Student: Which surface does this nanobody cover on its target, a DNA repair protein from Enterobacterales?

Target: MAFPSPARDFVAAPLSIDSLCNIYSPTVYLFRATHSSRLEAIKHGAVLVIDRALTPRDGSIIAAALNGEFQIVRYRTIPRVHLEKLDHPEQRLALTDEEIADNGAGICFGVVTHILNETAPLEQ

Starting nanobody: QVQLQESGGGLVAAGGSLRLSCAASGNLDRLILAGWYRQAPGKERELVASIFNHRRTRYADSVKGRFTISRDNAKNTVYLAMASLKPEDTAVYYCAADFPYSLEGLVFFFEFDMYWGQGTQVTVSS

Tutor: A largely hydrophobic patch of strands and loops, including target Y29, F31 and F70. Every structure and outcome here is computed, with nothing measured in a lab.

Student: Mutated residues are always the binder's, their contacts the target's, and the best design so far is the parent sequence. In CDR2, S50 grazes G68, while R56 touches E99 and G106 and salt-bridges D102. How does the S50D/R56Y mutant compare?

Tutor: It is predicted to bind far more weakly, with no reliable pose. Losing the salt bridge or burying a charge could be responsible.

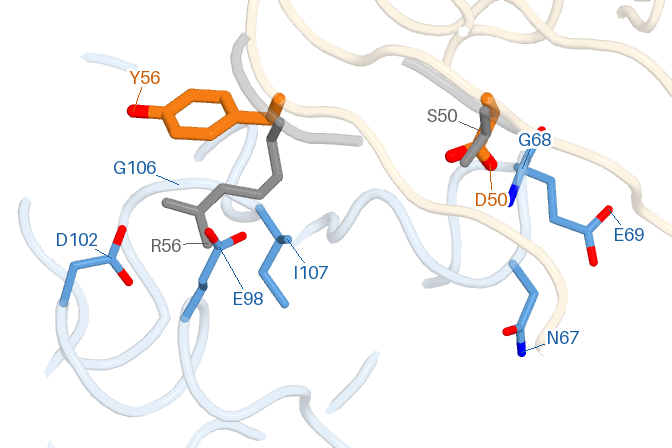
S50D/R56Y overlaid on the parent pose near target G68 and D102, with old side chains gray, new ones orange and target residues blue. Each close-up shows one of several predicted models, with close polar atoms joined by dashes; the discussion ignores those that don't recur across predictions.

Student: F52 lies against A65, F70 and G106 through F109; F112, in CDR3, against F31, F70 and I72. Does F52Y/F112G bind more or less avidly?

Tutor: About equally, in the prediction. Y52 keeps most contacts and G112 only brushes E69, suggesting the ring at 112 is dispensable here.

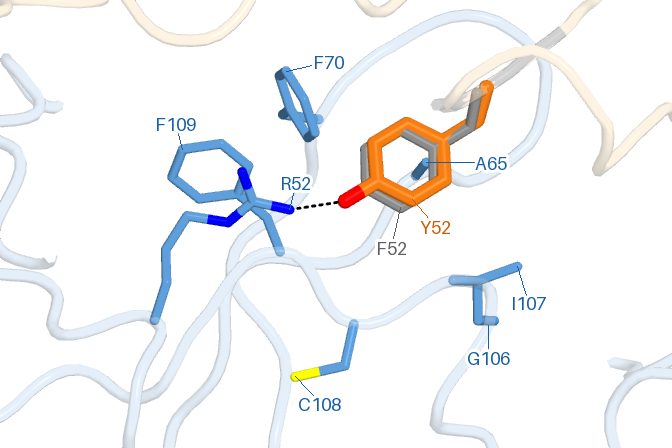
F52Y beside target A65, F70 and I107.

Student: D98 touches F70, and binder F109 touches L30. Would D98E/F109L/F112V bind less well?

Tutor: Yes, it is expected to. No dependable pose emerges to explain why.

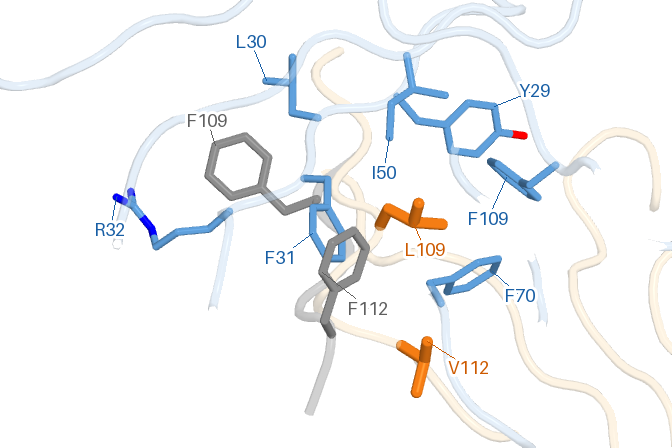
F109L and F112V near target L30, F31 and F70.

Student: Does D98Y/L106G disrupt association? These CDR3 residues rest on F70 and Y24, respectively.

Tutor: No, predicted association improves, and this becomes the parent sequence. Y98 lies against E69 and F70 and hydrogen-bonds to the F70 backbone, which probably outweighs the contact lost at 106.

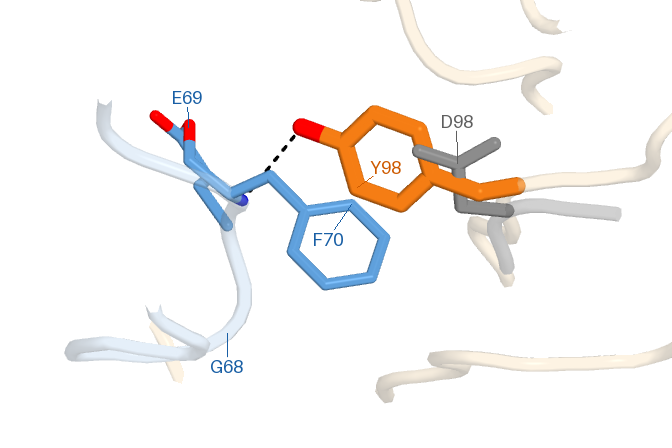
D98Y beside target G68, E69 and F70.

Student: S50 still grazes G68, and F112 now also reaches T34. Is binding enhanced by S50A/F112I?

Tutor: No, modelled binding is essentially unaltered. Alanine seems small enough to sit like serine, while I112 shifts to R32, A33 and T34.

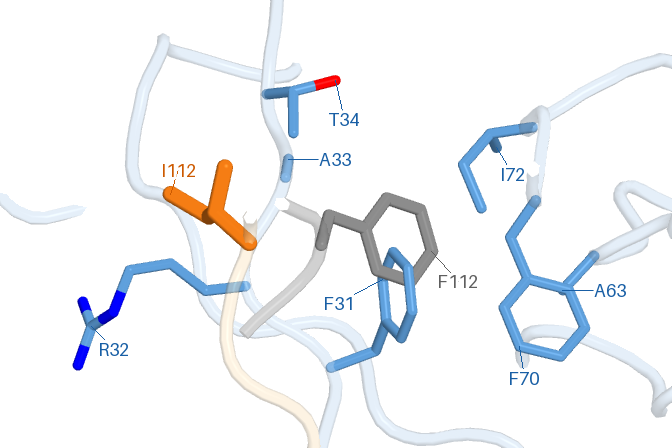
F112I near target R32, A33 and T34.

Student: L33, in CDR1, nestles against A65, G68, E69 and F70; N53 skims R52. Is L33Q/N53S predicted to bind more strongly?

Tutor: No, far more weakly, without a convincing pose. Polar glutamine may fit leucine's niche poorly, but its effect isn't isolated.

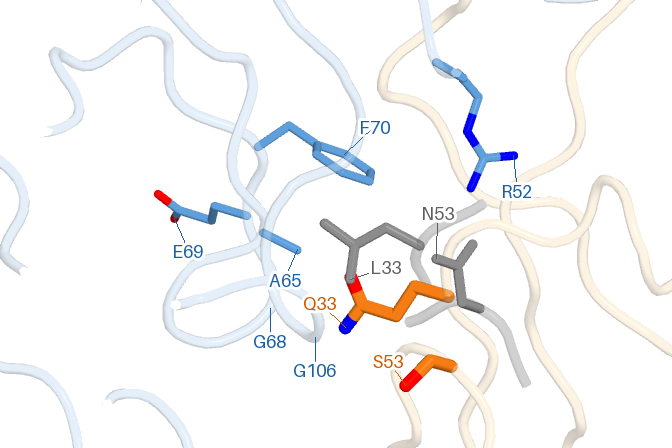
L33Q and N53S near target R52, A65 and F70.

Student: F108 leans on Y29 and pairs backbones with L30. How does S50K/F108D compare, with position 50 beside G68?

Tutor: Predicted binding is far weaker, and the pose uncertain. Lysine may crowd the site, and aspartate is probably a poor substitute for aromatic packing.

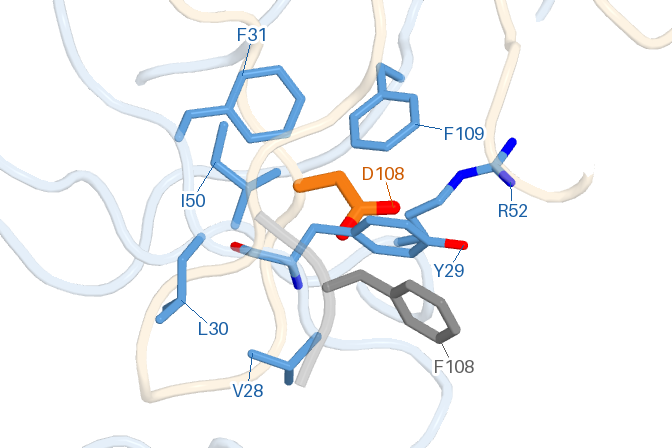
F108D overlaid on the parent pose near target Y29 and L30.

Student: L33 and Y98 both meet E69 and F70, while V107 touches I23, Y24 and L30. Does L33I/Y98N/V107L bind more or less avidly?

Tutor: Less avidly, by prediction. Losing tyrosine's packing is a plausible cause, though no trustworthy pose confirms it.

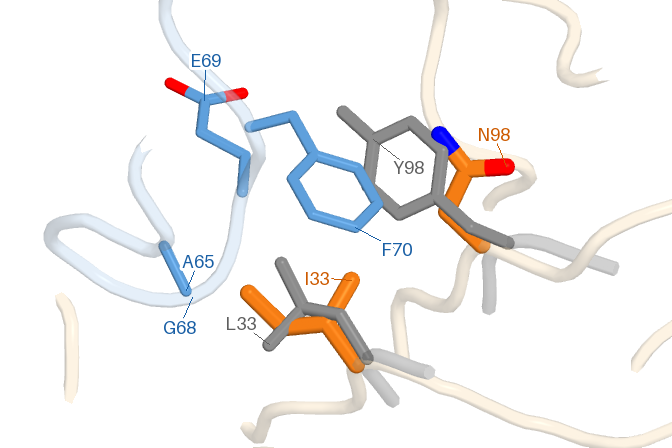
L33I and Y98N near target E69 and F70.

Student: N53 skims R52, and R55 has no lasting contact. Would N53D/R55G bind less well?

Tutor: No, it is expected to bind better, and both mutations carry forward. D53 salt-bridges R52, while G55 stays free. Removing a nearby positive charge may also suit that target arginine.

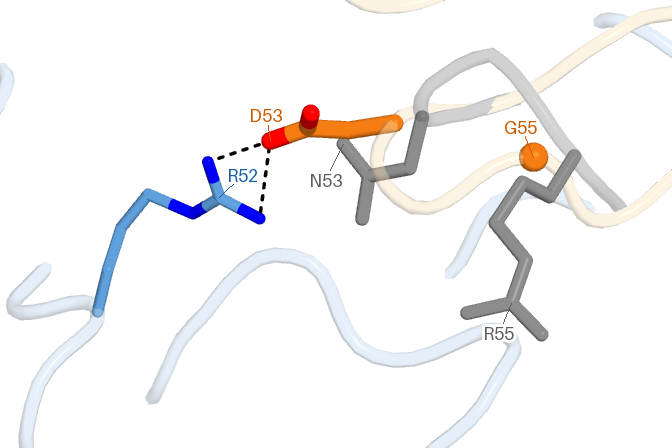
N53D and R55G near target R52.

Student: H54 hydrogen-bonds to R52, and L33 keeps its niche by F70. Does L33V/H54E disrupt association?

Tutor: Yes, severely in the prediction, leaving no credible pose. Shorter valine or the loss of histidine's bond could matter; more negative charge near R52 guarantees nothing.

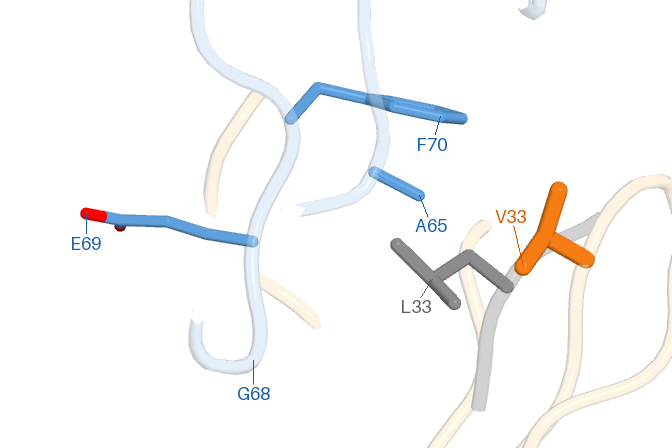
L33V near target A65, G68 and F70.

Student: Is binding enhanced by L33S/F112E, which replaces that leucine and the ring touching F31, T34, F70 and I72?

Tutor: No, computed binding is essentially unaltered. S33 loses steady contact, but E112 hydrogen-bonds to T34 and H35 and pairs backbones with R32. Those polar bonds may compensate.

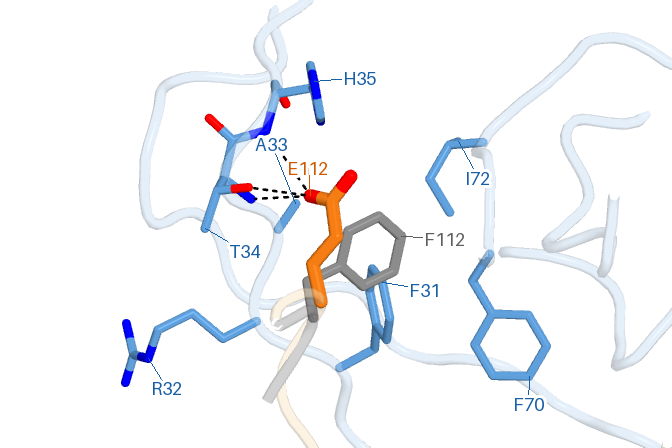
F112E beside target R32, T34 and H35.

Student: Binder R30 now has no stable partner, while binder F109 rests on L30 and R32. Is R30Y/F109H predicted to bind more strongly?

Tutor: No, it appears weaker. Y30 finds no partner either, H109 keeps only L30, and binder R58 loses its hydrogen bond to N67. Histidine may be too small or polar here.

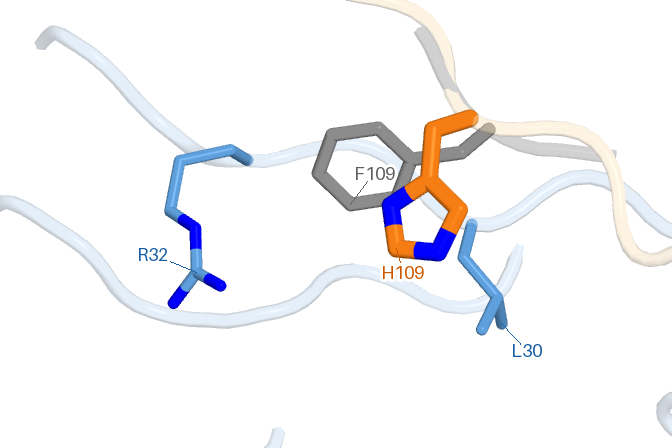
F109H beside target L30 and R32.

Student: How does L33M/F109L compare, changing the leucine by F70 and the same ring over L30 and R32?

Tutor: It is predicted to bind more weakly. M33 preserves leucine's contacts, but L109 loses R32. Binder F110's backbone bond to R32 also goes, as does the R58 bond, so a looser hold on that strand may contribute.

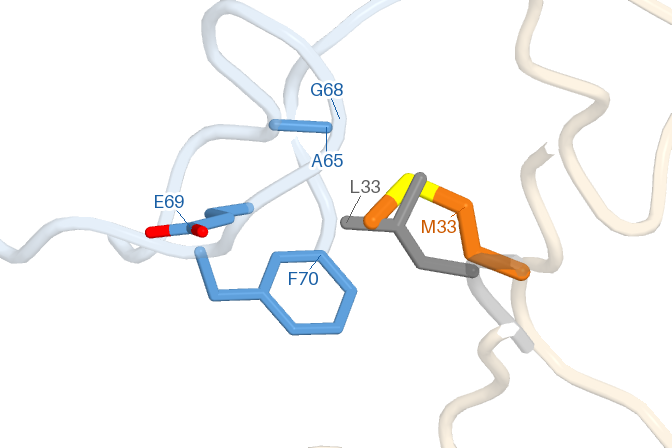
L33M beside target A65, G68, E69 and F70.

Student: F52 still covers the patch around A65 and I107. F110 touches target Y29, F31, F70 and F109 and pairs backbones with L30 and R32. Does F52D/F110M bind more or less avidly?

Tutor: More avidly, as modelled, making it the parent sequence. M110 keeps all but Y29, while D52 merely brushes G106, and binder R56 loses its salt bridge. The contacts don't explain this gain.

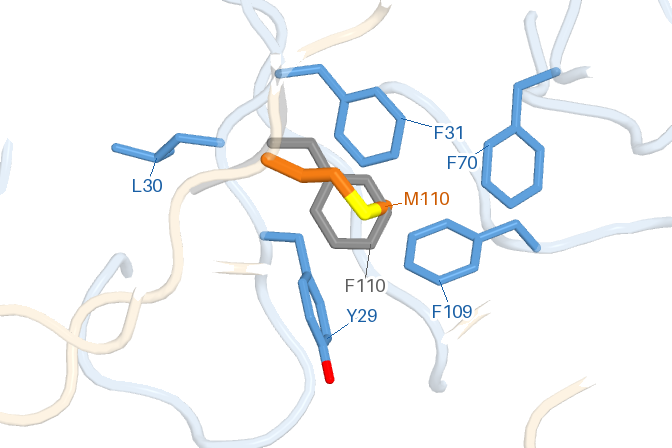
F110M among target F31, F70 and F109.

Student: V107 touches I23, Y24 and L30, binder F109 now only L30, and M110 the aromatics around F31. Would V107L/F109M/M110F bind less well?

Tutor: No, it is predicted to bind better, and all three are kept. L107 holds I23 and Y24, F110 touches Y29 and F31 with its backbone bonds intact, and M109 reaches L30, F31, R32 and V47. Flexible methionine may follow the strand better, though no mutation earns sole credit.

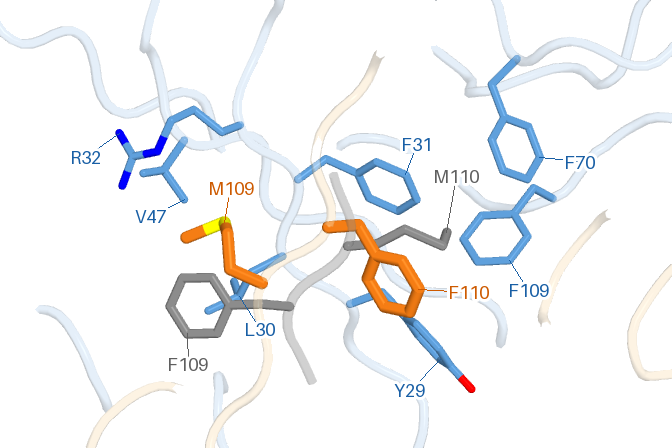
M110F and F109M beside target Y29, F31, R32 and V47.

Student: Which design is best overall?

Tutor: That mutant, predicted to bind far better than the start, with moderate confidence in its interface: QVQLQESGGGLVAAGGSLRLSCAASGNLDRLILAGWYRQAPGKERELVASIDDHGRTRYADSVKGRFTISRDNAKNTVYLAMASLKPEDTAVYYCAAYFPYSLEGGLFMFEFDMYWGQGTQVTVSS

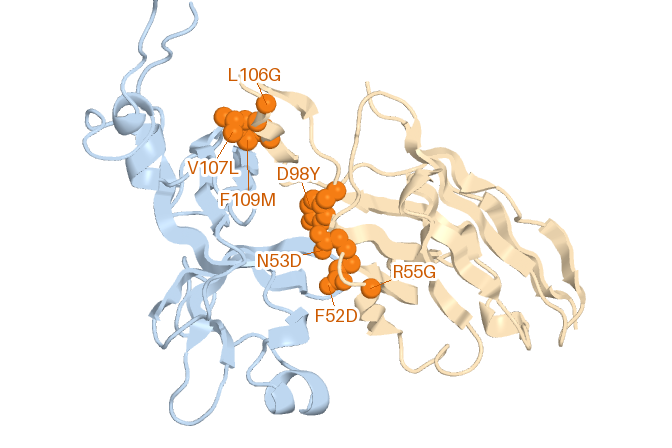
The final complex, target pale blue and binder pale orange, with side chains differing from the start as orange spheres.

Student: What does this target want from a binder?

Tutor: The predictions favor a CDR3 that pairs backbones with target L30 and R32, with hydrophobic side chains alongside: leucine or valine at binder position 107, methionine at 109, and phenylalanine or methionine at 110. They also favor tyrosine at 98 against target F70, and aspartate at 53 facing target R52. Binder positions 52 and 112 tolerate varied chemistry.

Mutants with a charge at 50, aspartate at 108, glutamate at 54, or leucine or histidine at 109 fare worse, as do most that replace binder L33. Because the mutations come in groups, each preference remains an inference.